The target was a DUF2958 domain-containing protein from Pseudomonadota, possibly a single domain of the full protein.

Target sequence: METLTAPHPTIAHLFDADEWSQLLMNGRIANRVHTDPVPVVKPFTPHADWVWLVAEIHPEDGDTAMGLIDNGQGFPVKGYFRLSDITDPSKPPVYKDLNFHLRPKRPLSEHYADAVKAGAITI

Starting nanobody (VHH) sequence: QLQLVESGGGLVQAGGSLRLSCTASGSTSSMGWFRQGPGKEREFVASISVSDGAKYYVDSVKGRFTISRDNAKNTLYLQMNSLKSEDTAVYYCAAKDARDPNRFTHWGKGTRVTVSS

A model of the two together, with the target as the first chain:
């Protein structure tokens, strides 16, 4: 049994240690029960208009995330995405919102409802 | 209507420096610089958050370019040092407004930077 104590180097810039641990814990809990976690990090691409809210990471691979996906086309979705896919070197660089931790804490479902109404992530 | 006016572009030899300025006519939440080189798509260069001062840079300019803002003058700067020929581009000032807090929705007309060898 291997413990994922650190993210893969290609995605490591998106997480500090506490955020990484929280996301893995959210993923462990979600394997057992239905949850509505507070998103922990907000990756984004200023050039390509992509914004994500990351609420869980699967502890099995440290790569499959659950949260909100907004590609700038008016139809934000709640779902899964691969951290390795969004940080693929052939794609625009992904940055971390450095002050997302200072925003009000709200469950993912509330952010999703707001995002559907607005056509975009609003935080 | 928010207006963004760039200045400071020009012709410079490789290894030289330029300072770009962009004056905004009103309040913004974030401002940034983008550039479009010959035959290339527009790319992100740098941005600064007005509210918390966080700065972001594309890797190719880290250590050479410095973004800054004078809040009292509503003016954004880009100090460009150690310029290379690949920095040749039209540089655009961009800003977000409250209606779209995650996207740059306002753009200047651009200022041309040409770096000669």
């Amino acid at each position: 049994m291997e413990t994922l104590t650190a993210p893969h180097p290609t995605i490591a810039h998106l997480f500090d240690a506490d955020e990484w641990s929280q996301l893995l814990m959210n993923g462990r809990i979600a394997n057992r029960v239905h949850t509505d976690p507070v998103p922990v990090v907000k990756p984004f691409t200023p050039h390509a208009d992509w914004v994500w809210l990351v609420a869980e990471i699967h502890p099995e691979d440290g790569d499959t995330a659950m949260g909100l996906i907004d590609n700038g086309q008016g139809f934000p979705v709640k779902g899964y995405f691969r951290l390795s896919d969004i940080t693929d070197p052939s794609k625009p660089p992904v940055y971390k919102d450095l002050n997302f931790h200072l925003r009000p804490k709200r469950p993912l479902s509330e952010h999703y409802a707001d995002a559907v109404k607005a056509g975009a992530i609003t935080i | 209507q928010l207006q963004l006016v760039e200045s400071g572009g020009g012709l410079v030899q490789a290894g030289g420096s330029l300072r770009l300025s962009c004056t905004a006519s009103g309040s913004t939440s974030s401002m940034g610089w983008f550039r479009q080189g010959p035959g290339k798509e527009r790319e992100f260069v740098a941005s600064i958050s007005v509210s918390d001062g966080a700065k972001y840079y594309v890797d190719s300019v880290k250590g050479r370019f410095t973004i800054s803002r004078d809040n009292a003058k509503n003016t954004l700067y880009l100090q460009m040092n150690s310029l290379k020929s690949e920095d040749t581009a039209v540089y655009y000032c961009a800003a977000k407004d409250a209606r779209d807090p995650n996207r740059f929705t306002h753009w200047g007309k651009g200022t041309r930077v040409t770096v000669s060898s």

The site combined target strand residues, including Phe44, Asp49, Val51 and Asp70, with loops carrying Lys42, Pro46, His47, Tyr95 to Asn99, and Ala120 to Ile123. Numbering ran sequentially along each chain, with no antibody scheme. All structures were computed, and each effect on binding was judged from a prediction of the interface rather than measured.

The first variant put aspartate in place of binder Ser49, which had no consistent target contact. Predicted affinity was much higher, and the replacement was carried forward. The new aspartate only grazed target Arg103, so charge attraction may have helped, although so slight a contact hardly explained the size of the gain.

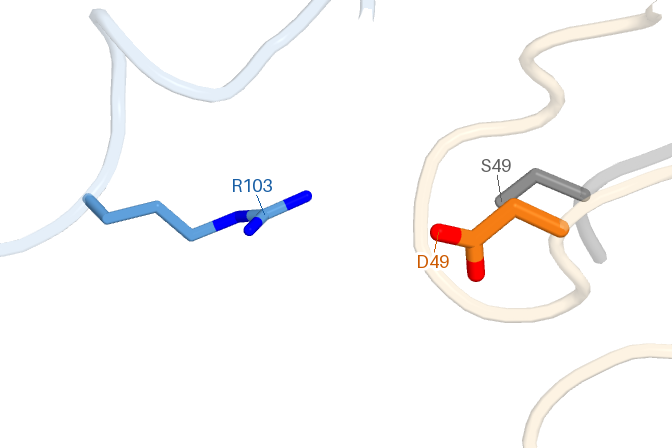
Aspartate (orange) in place of binder Ser49 (gray), with target Arg103 (blue). Dashes in these pictures mark polar contacts in a single prediction; some don't hold up in repeat predictions, and the text doesn't count them.

Tryptophan was then tried in place of binder Asn102, which lay against target Val51 and hydrogen-bonded to Lys42 and the backbone of Ile121 and Ile123. The variant was far inferior by the score to the best design so far. It could not be placed reliably on the target; the bulky indole probably did not fit where a small amide had made several hydrogen bonds.

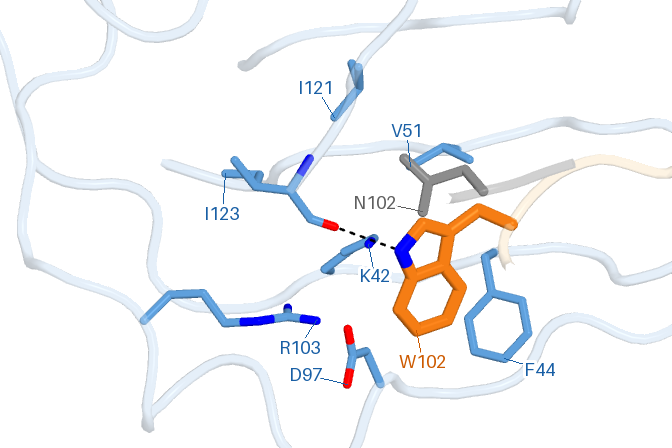
Tryptophan in place of binder Asn102, with target Lys42, Val51, Ile121 and Ile123.

Glutamate went in place of binder Tyr56, which rested against target Phe44, Tyr95, Asp97 and Leu98 and hydrogen-bonded to the Leu98 backbone. The modelled interaction became much weaker, with no dependable binding geometry. A carboxylate likely suited neither the hydrophobic patch nor the acidic target Asp97.

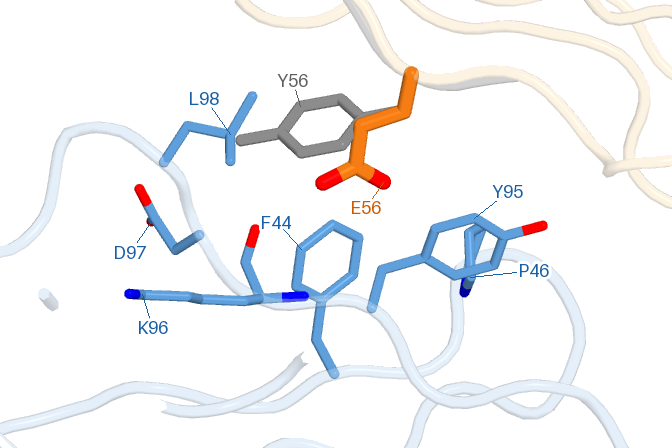
Glutamate in place of binder Tyr56, overlaid on the earlier pose, with target Phe44, Tyr95, Asp97 and Leu98.

One variant paired aspartate in place of binder Ala54, which brushed target Asn99, with histidine in place of binder Asn102, the partner of target Lys42. It underperformed badly in silico. Its placement was uncertain, and the effects of the two replacements could not be separated.

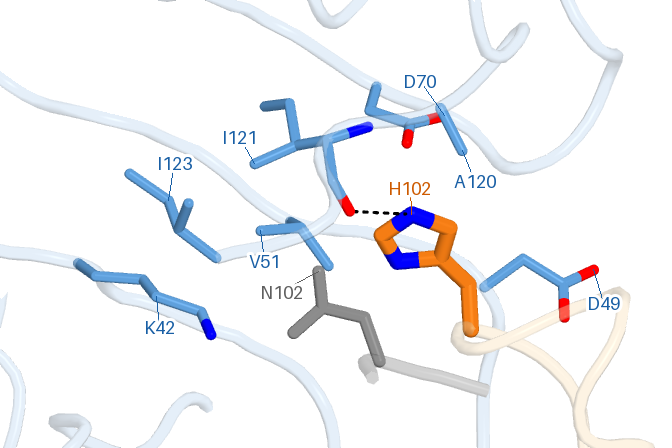
Histidine in place of binder Asn102, with target Lys42, Val51, Ile121 and Ile123.

Tryptophan in place of binder Tyr56 offered a larger ring to the patch around target Phe44 and Leu98. Predicted affinity was far lower, and no trustworthy complex emerged. Aromatic character alone seemed insufficient, perhaps because tyrosine's shape and hydroxyl both mattered.

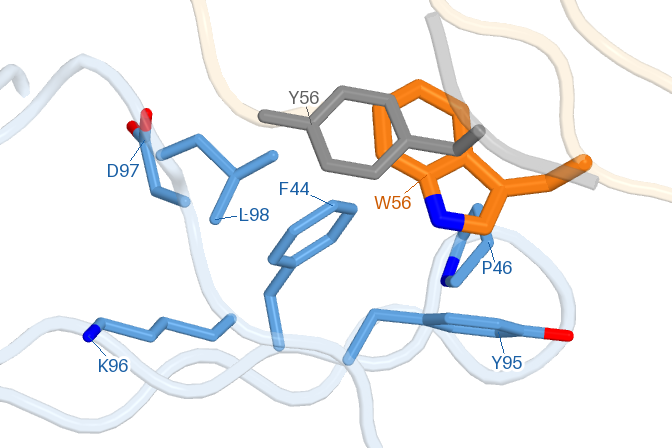
Tryptophan in place of binder Tyr56, with target Phe44, Tyr95 and Leu98.

Next came glycine in place of binder Asn102 and histidine in place of binder Arg103. The asparagine had linked target Lys42, Ile121 and Ile123, while the arginine had leaned on target Asp49, hydrogen-bonded to its backbone and formed a salt bridge with Asp70. By the score, the pair was greatly inferior. The binding mode was unresolved, plausibly because two neighbouring polar anchors had gone at once.

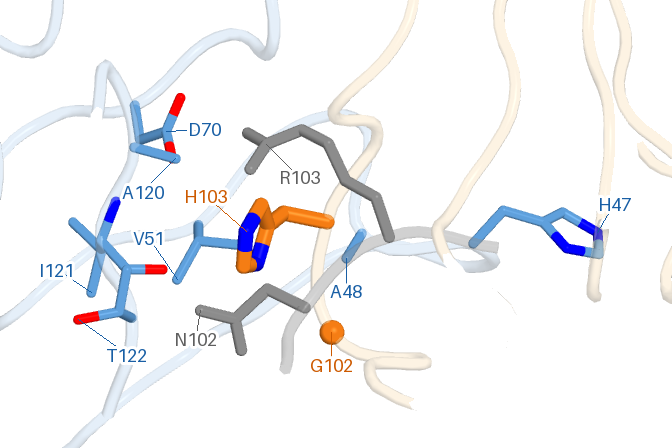
Glycine and histidine in place of binder Asn102 and Arg103, with target Val51, Asp70 and Ile121.

Threonine was tested alone in place of binder Arg103, the partner of target Asp49 and Asp70. The modelled interaction weakened sharply, leaving no reliable contacts to read. A short, neutral side chain presumably could neither reach nor complement the acidic pair.

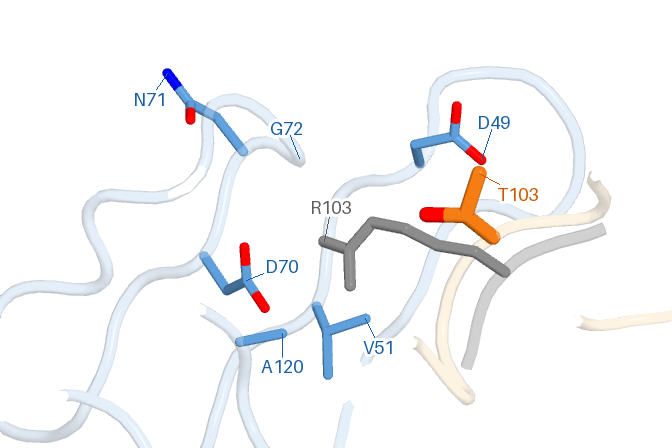
Threonine in place of binder Arg103, overlaid on the earlier pose, with target Asp49 and Asp70.

Asparagine in place of binder Tyr56 exchanged the ring lying on target Phe44, Tyr95 and Leu98 for a small amide. This variant heavily underperformed the best design so far in silico and lacked a convincing orientation. Although able to hydrogen-bond, asparagine was probably too short to cover the patch.

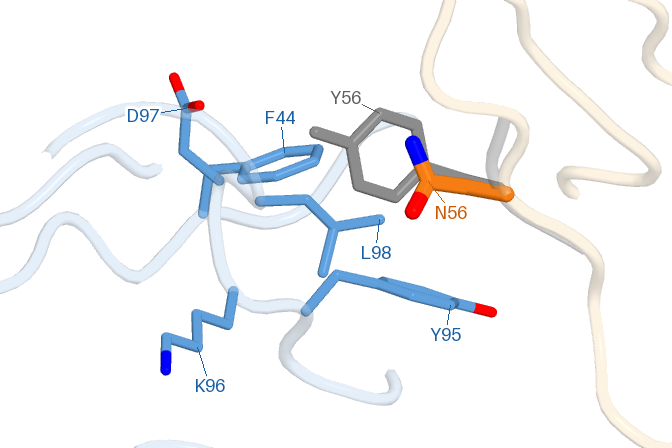
Asparagine in place of binder Tyr56, overlaid on the earlier pose, with target Phe44, Tyr95 and Leu98.

Lysine in place of binder Ala54, at the edge of target Asn99, was combined with asparagine in place of binder Arg103, which paired with target Asp70. Predicted affinity was much lower, and the complex was poorly defined. Loss of the salt bridge was a plausible cause, though the lysine could also have contributed.

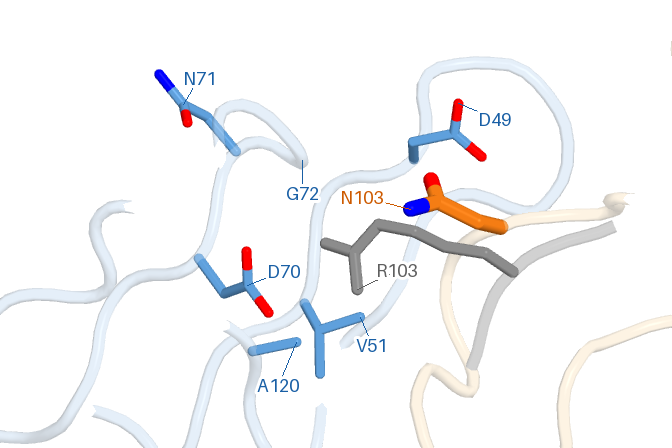
Asparagine in place of binder Arg103 in the paired variant, overlaid on the earlier pose, with target Asp49 and Asp70.

Asparagine in place of binder Arg103 was then tried by itself, opposite target Asp49 and Asp70. It too was far inferior by the score, with no secure placement. This replacement was thus enough for a large loss without the lysine, consistent with a need for arginine's charge and reach.

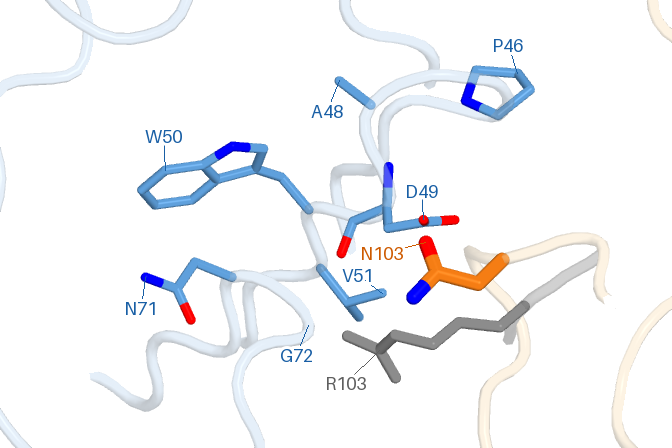
Asparagine in place of binder Arg103, overlaid on the earlier pose, with target Asp49, Val51 and Asn71.

Histidine in place of binder Asn102 was also tested alone, where the amide had bonded to target Lys42, Ile121 and Ile123. The modelled interaction became far weaker even without aspartate at binder position 54. No reliable geometry was found; the imidazole probably could not reproduce the spacing of the amide's donor and acceptor.

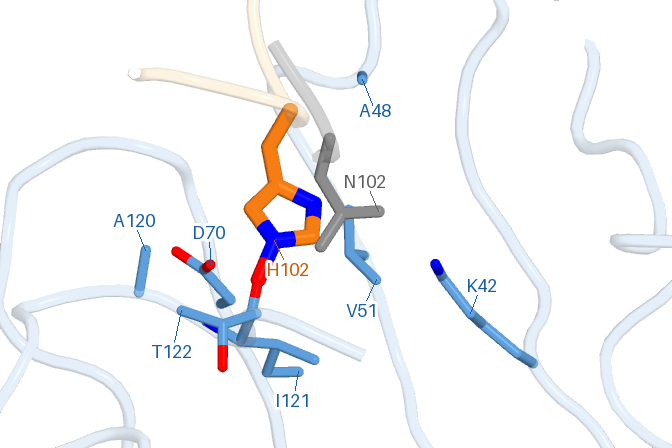
Histidine in place of binder Asn102, with target Lys42, Val51 and Ile121.

Arginine went in place of binder Tyr56, whose target neighbours included Phe44, Asp97 and Leu98. In silico, it underperformed by a wide margin, and its position on the target was doubtful. Any attraction to target Asp97 apparently could not make up for the lost ring.

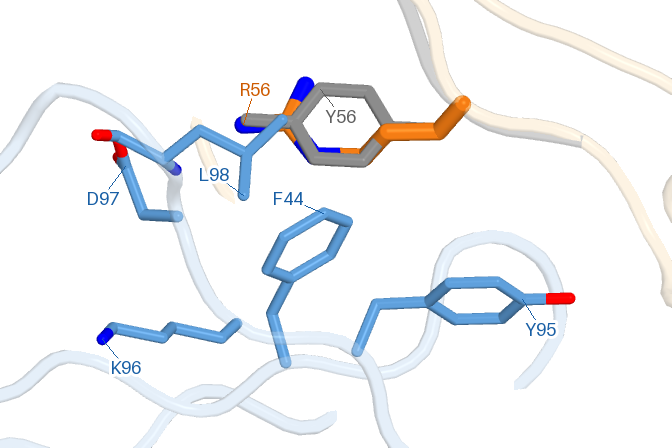
Arginine in place of binder Tyr56, overlaid on the earlier pose, with target Phe44, Asp97 and Leu98.

Glycine in place of binder Asp52 removed a side chain that touched and hydrogen-bonded to target Asn99 and formed a salt bridge with target Arg103. Predicted affinity was higher, and this became the best design so far. Glycine made no consistent contact, but binder Asp49 gained a hydrogen bond to target Asn99. Removing one of two nearby carboxylates may have eased repulsion and let the other take over.

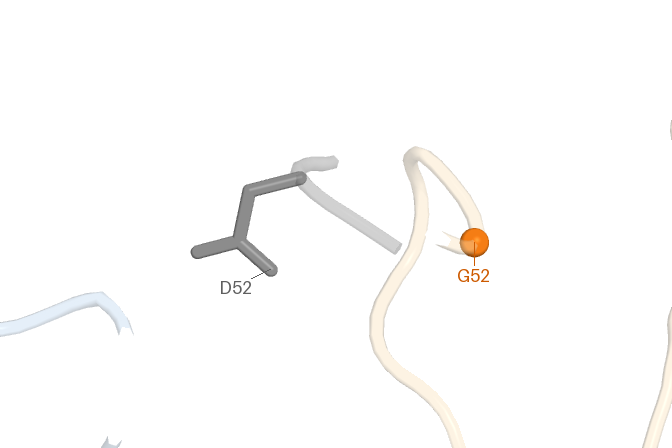
Glycine in place of binder Asp52, with the earlier binder overlaid on the new pose.

On that background, histidine was put in place of binder Tyr56, which now contacted target Phe44, Tyr95 and Leu98 and retained its backbone hydrogen bond. The variant was far inferior by the score and gave no credible complex. The smaller, more polar ring likely matched neither tyrosine's packing nor its reach.

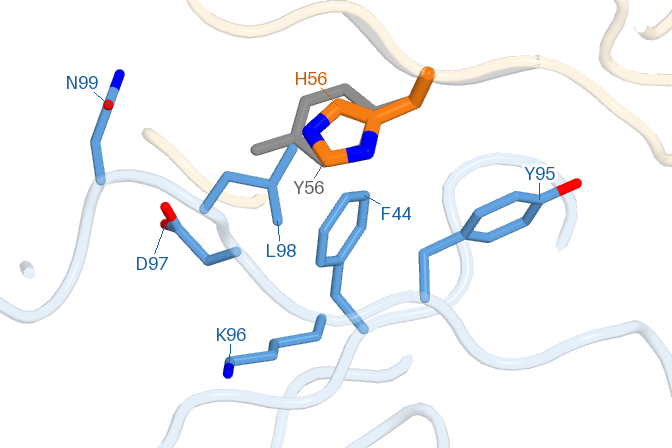
Histidine in place of binder Tyr56, overlaid on the earlier pose, with target Phe44, Tyr95 and Leu98.

Threonine in place of binder Asp97, which had no stable target contact, came with isoleucine in place of binder Pro101, which sat against target Thr122 and Ile123. The modelled interaction became stronger, and both replacements were kept. The threonine also lacked a regular contact, while the isoleucine rested against target Ile123 alone. Better hydrophobic packing or altered loop flexibility might have helped, but neither replacement could be credited separately.

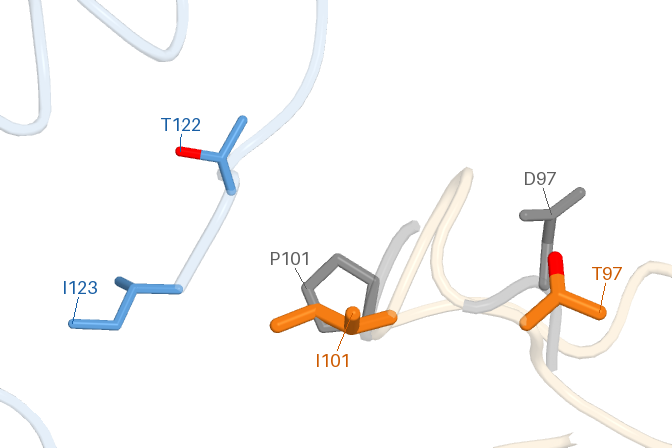
Threonine and isoleucine in place of binder Asp97 and Pro101, with target Thr122 and Ile123.

Tryptophan in place of binder Ala54, by now against target Leu98, was paired with threonine in place of binder Arg103, still engaged with target Asp49 and Asp70. Predicted affinity was much lower than for the best design so far, and the arrangement was uncertain. The threonine had already caused a large loss alone, so the tryptophan's effect remained unknown.

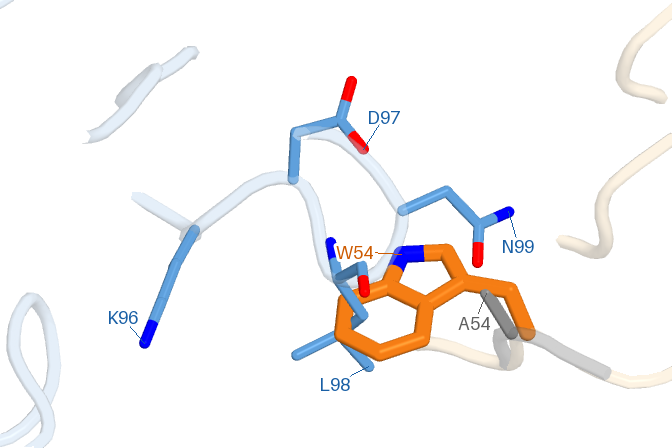
Tryptophan in place of binder Ala54, overlaid on the earlier pose, with target Leu98 and Asn99.

The best design overall carried aspartate in place of Ser49, glycine in place of Asp52, threonine in place of Asp97 and isoleucine in place of Pro101. It far outperformed the start in silico, with a confidently predicted interface.

Final sequence: QLQLVESGGGLVQAGGSLRLSCTASGSTSSMGWFRQGPGKEREFVASIDVSGGAKYYVDSVKGRFTISRDNAKNTLYLQMNSLKSEDTAVYYCAAKTARDINRFTHWGKGTRVTVSS

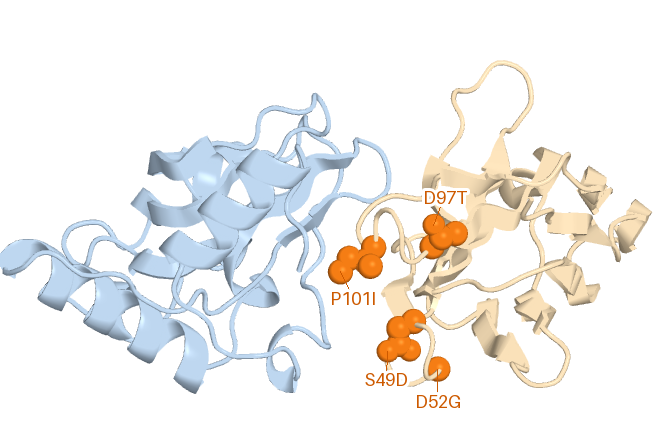
The final complex, with the target pale blue, the binder pale orange and side chains differing from the start as orange spheres.

Overall, the predictions favored three binder anchors: tyrosine at 56 to cover target Phe44, Tyr95 and Leu98 and bond to the Leu98 backbone; asparagine at 102 to link target Lys42 with the backbone of Ile121 and Ile123; and arginine at 103 to meet target Asp49 and Asp70. Binder Phe34 and Phe44, never varied, added aromatic packing around target Pro46.

Around those anchors, the predictions favored a binder with aspartate at 49 facing target Asn99, glycine at 52, and threonine at 97 together with isoleucine at 101 against target Ile123. Binder position 54 remained an open question, since it changed only alongside an anchor. The thing to avoid was replacing an anchor: every alternative tried, even another aromatic or hydrogen-bonding side chain, gave much lower predicted affinity.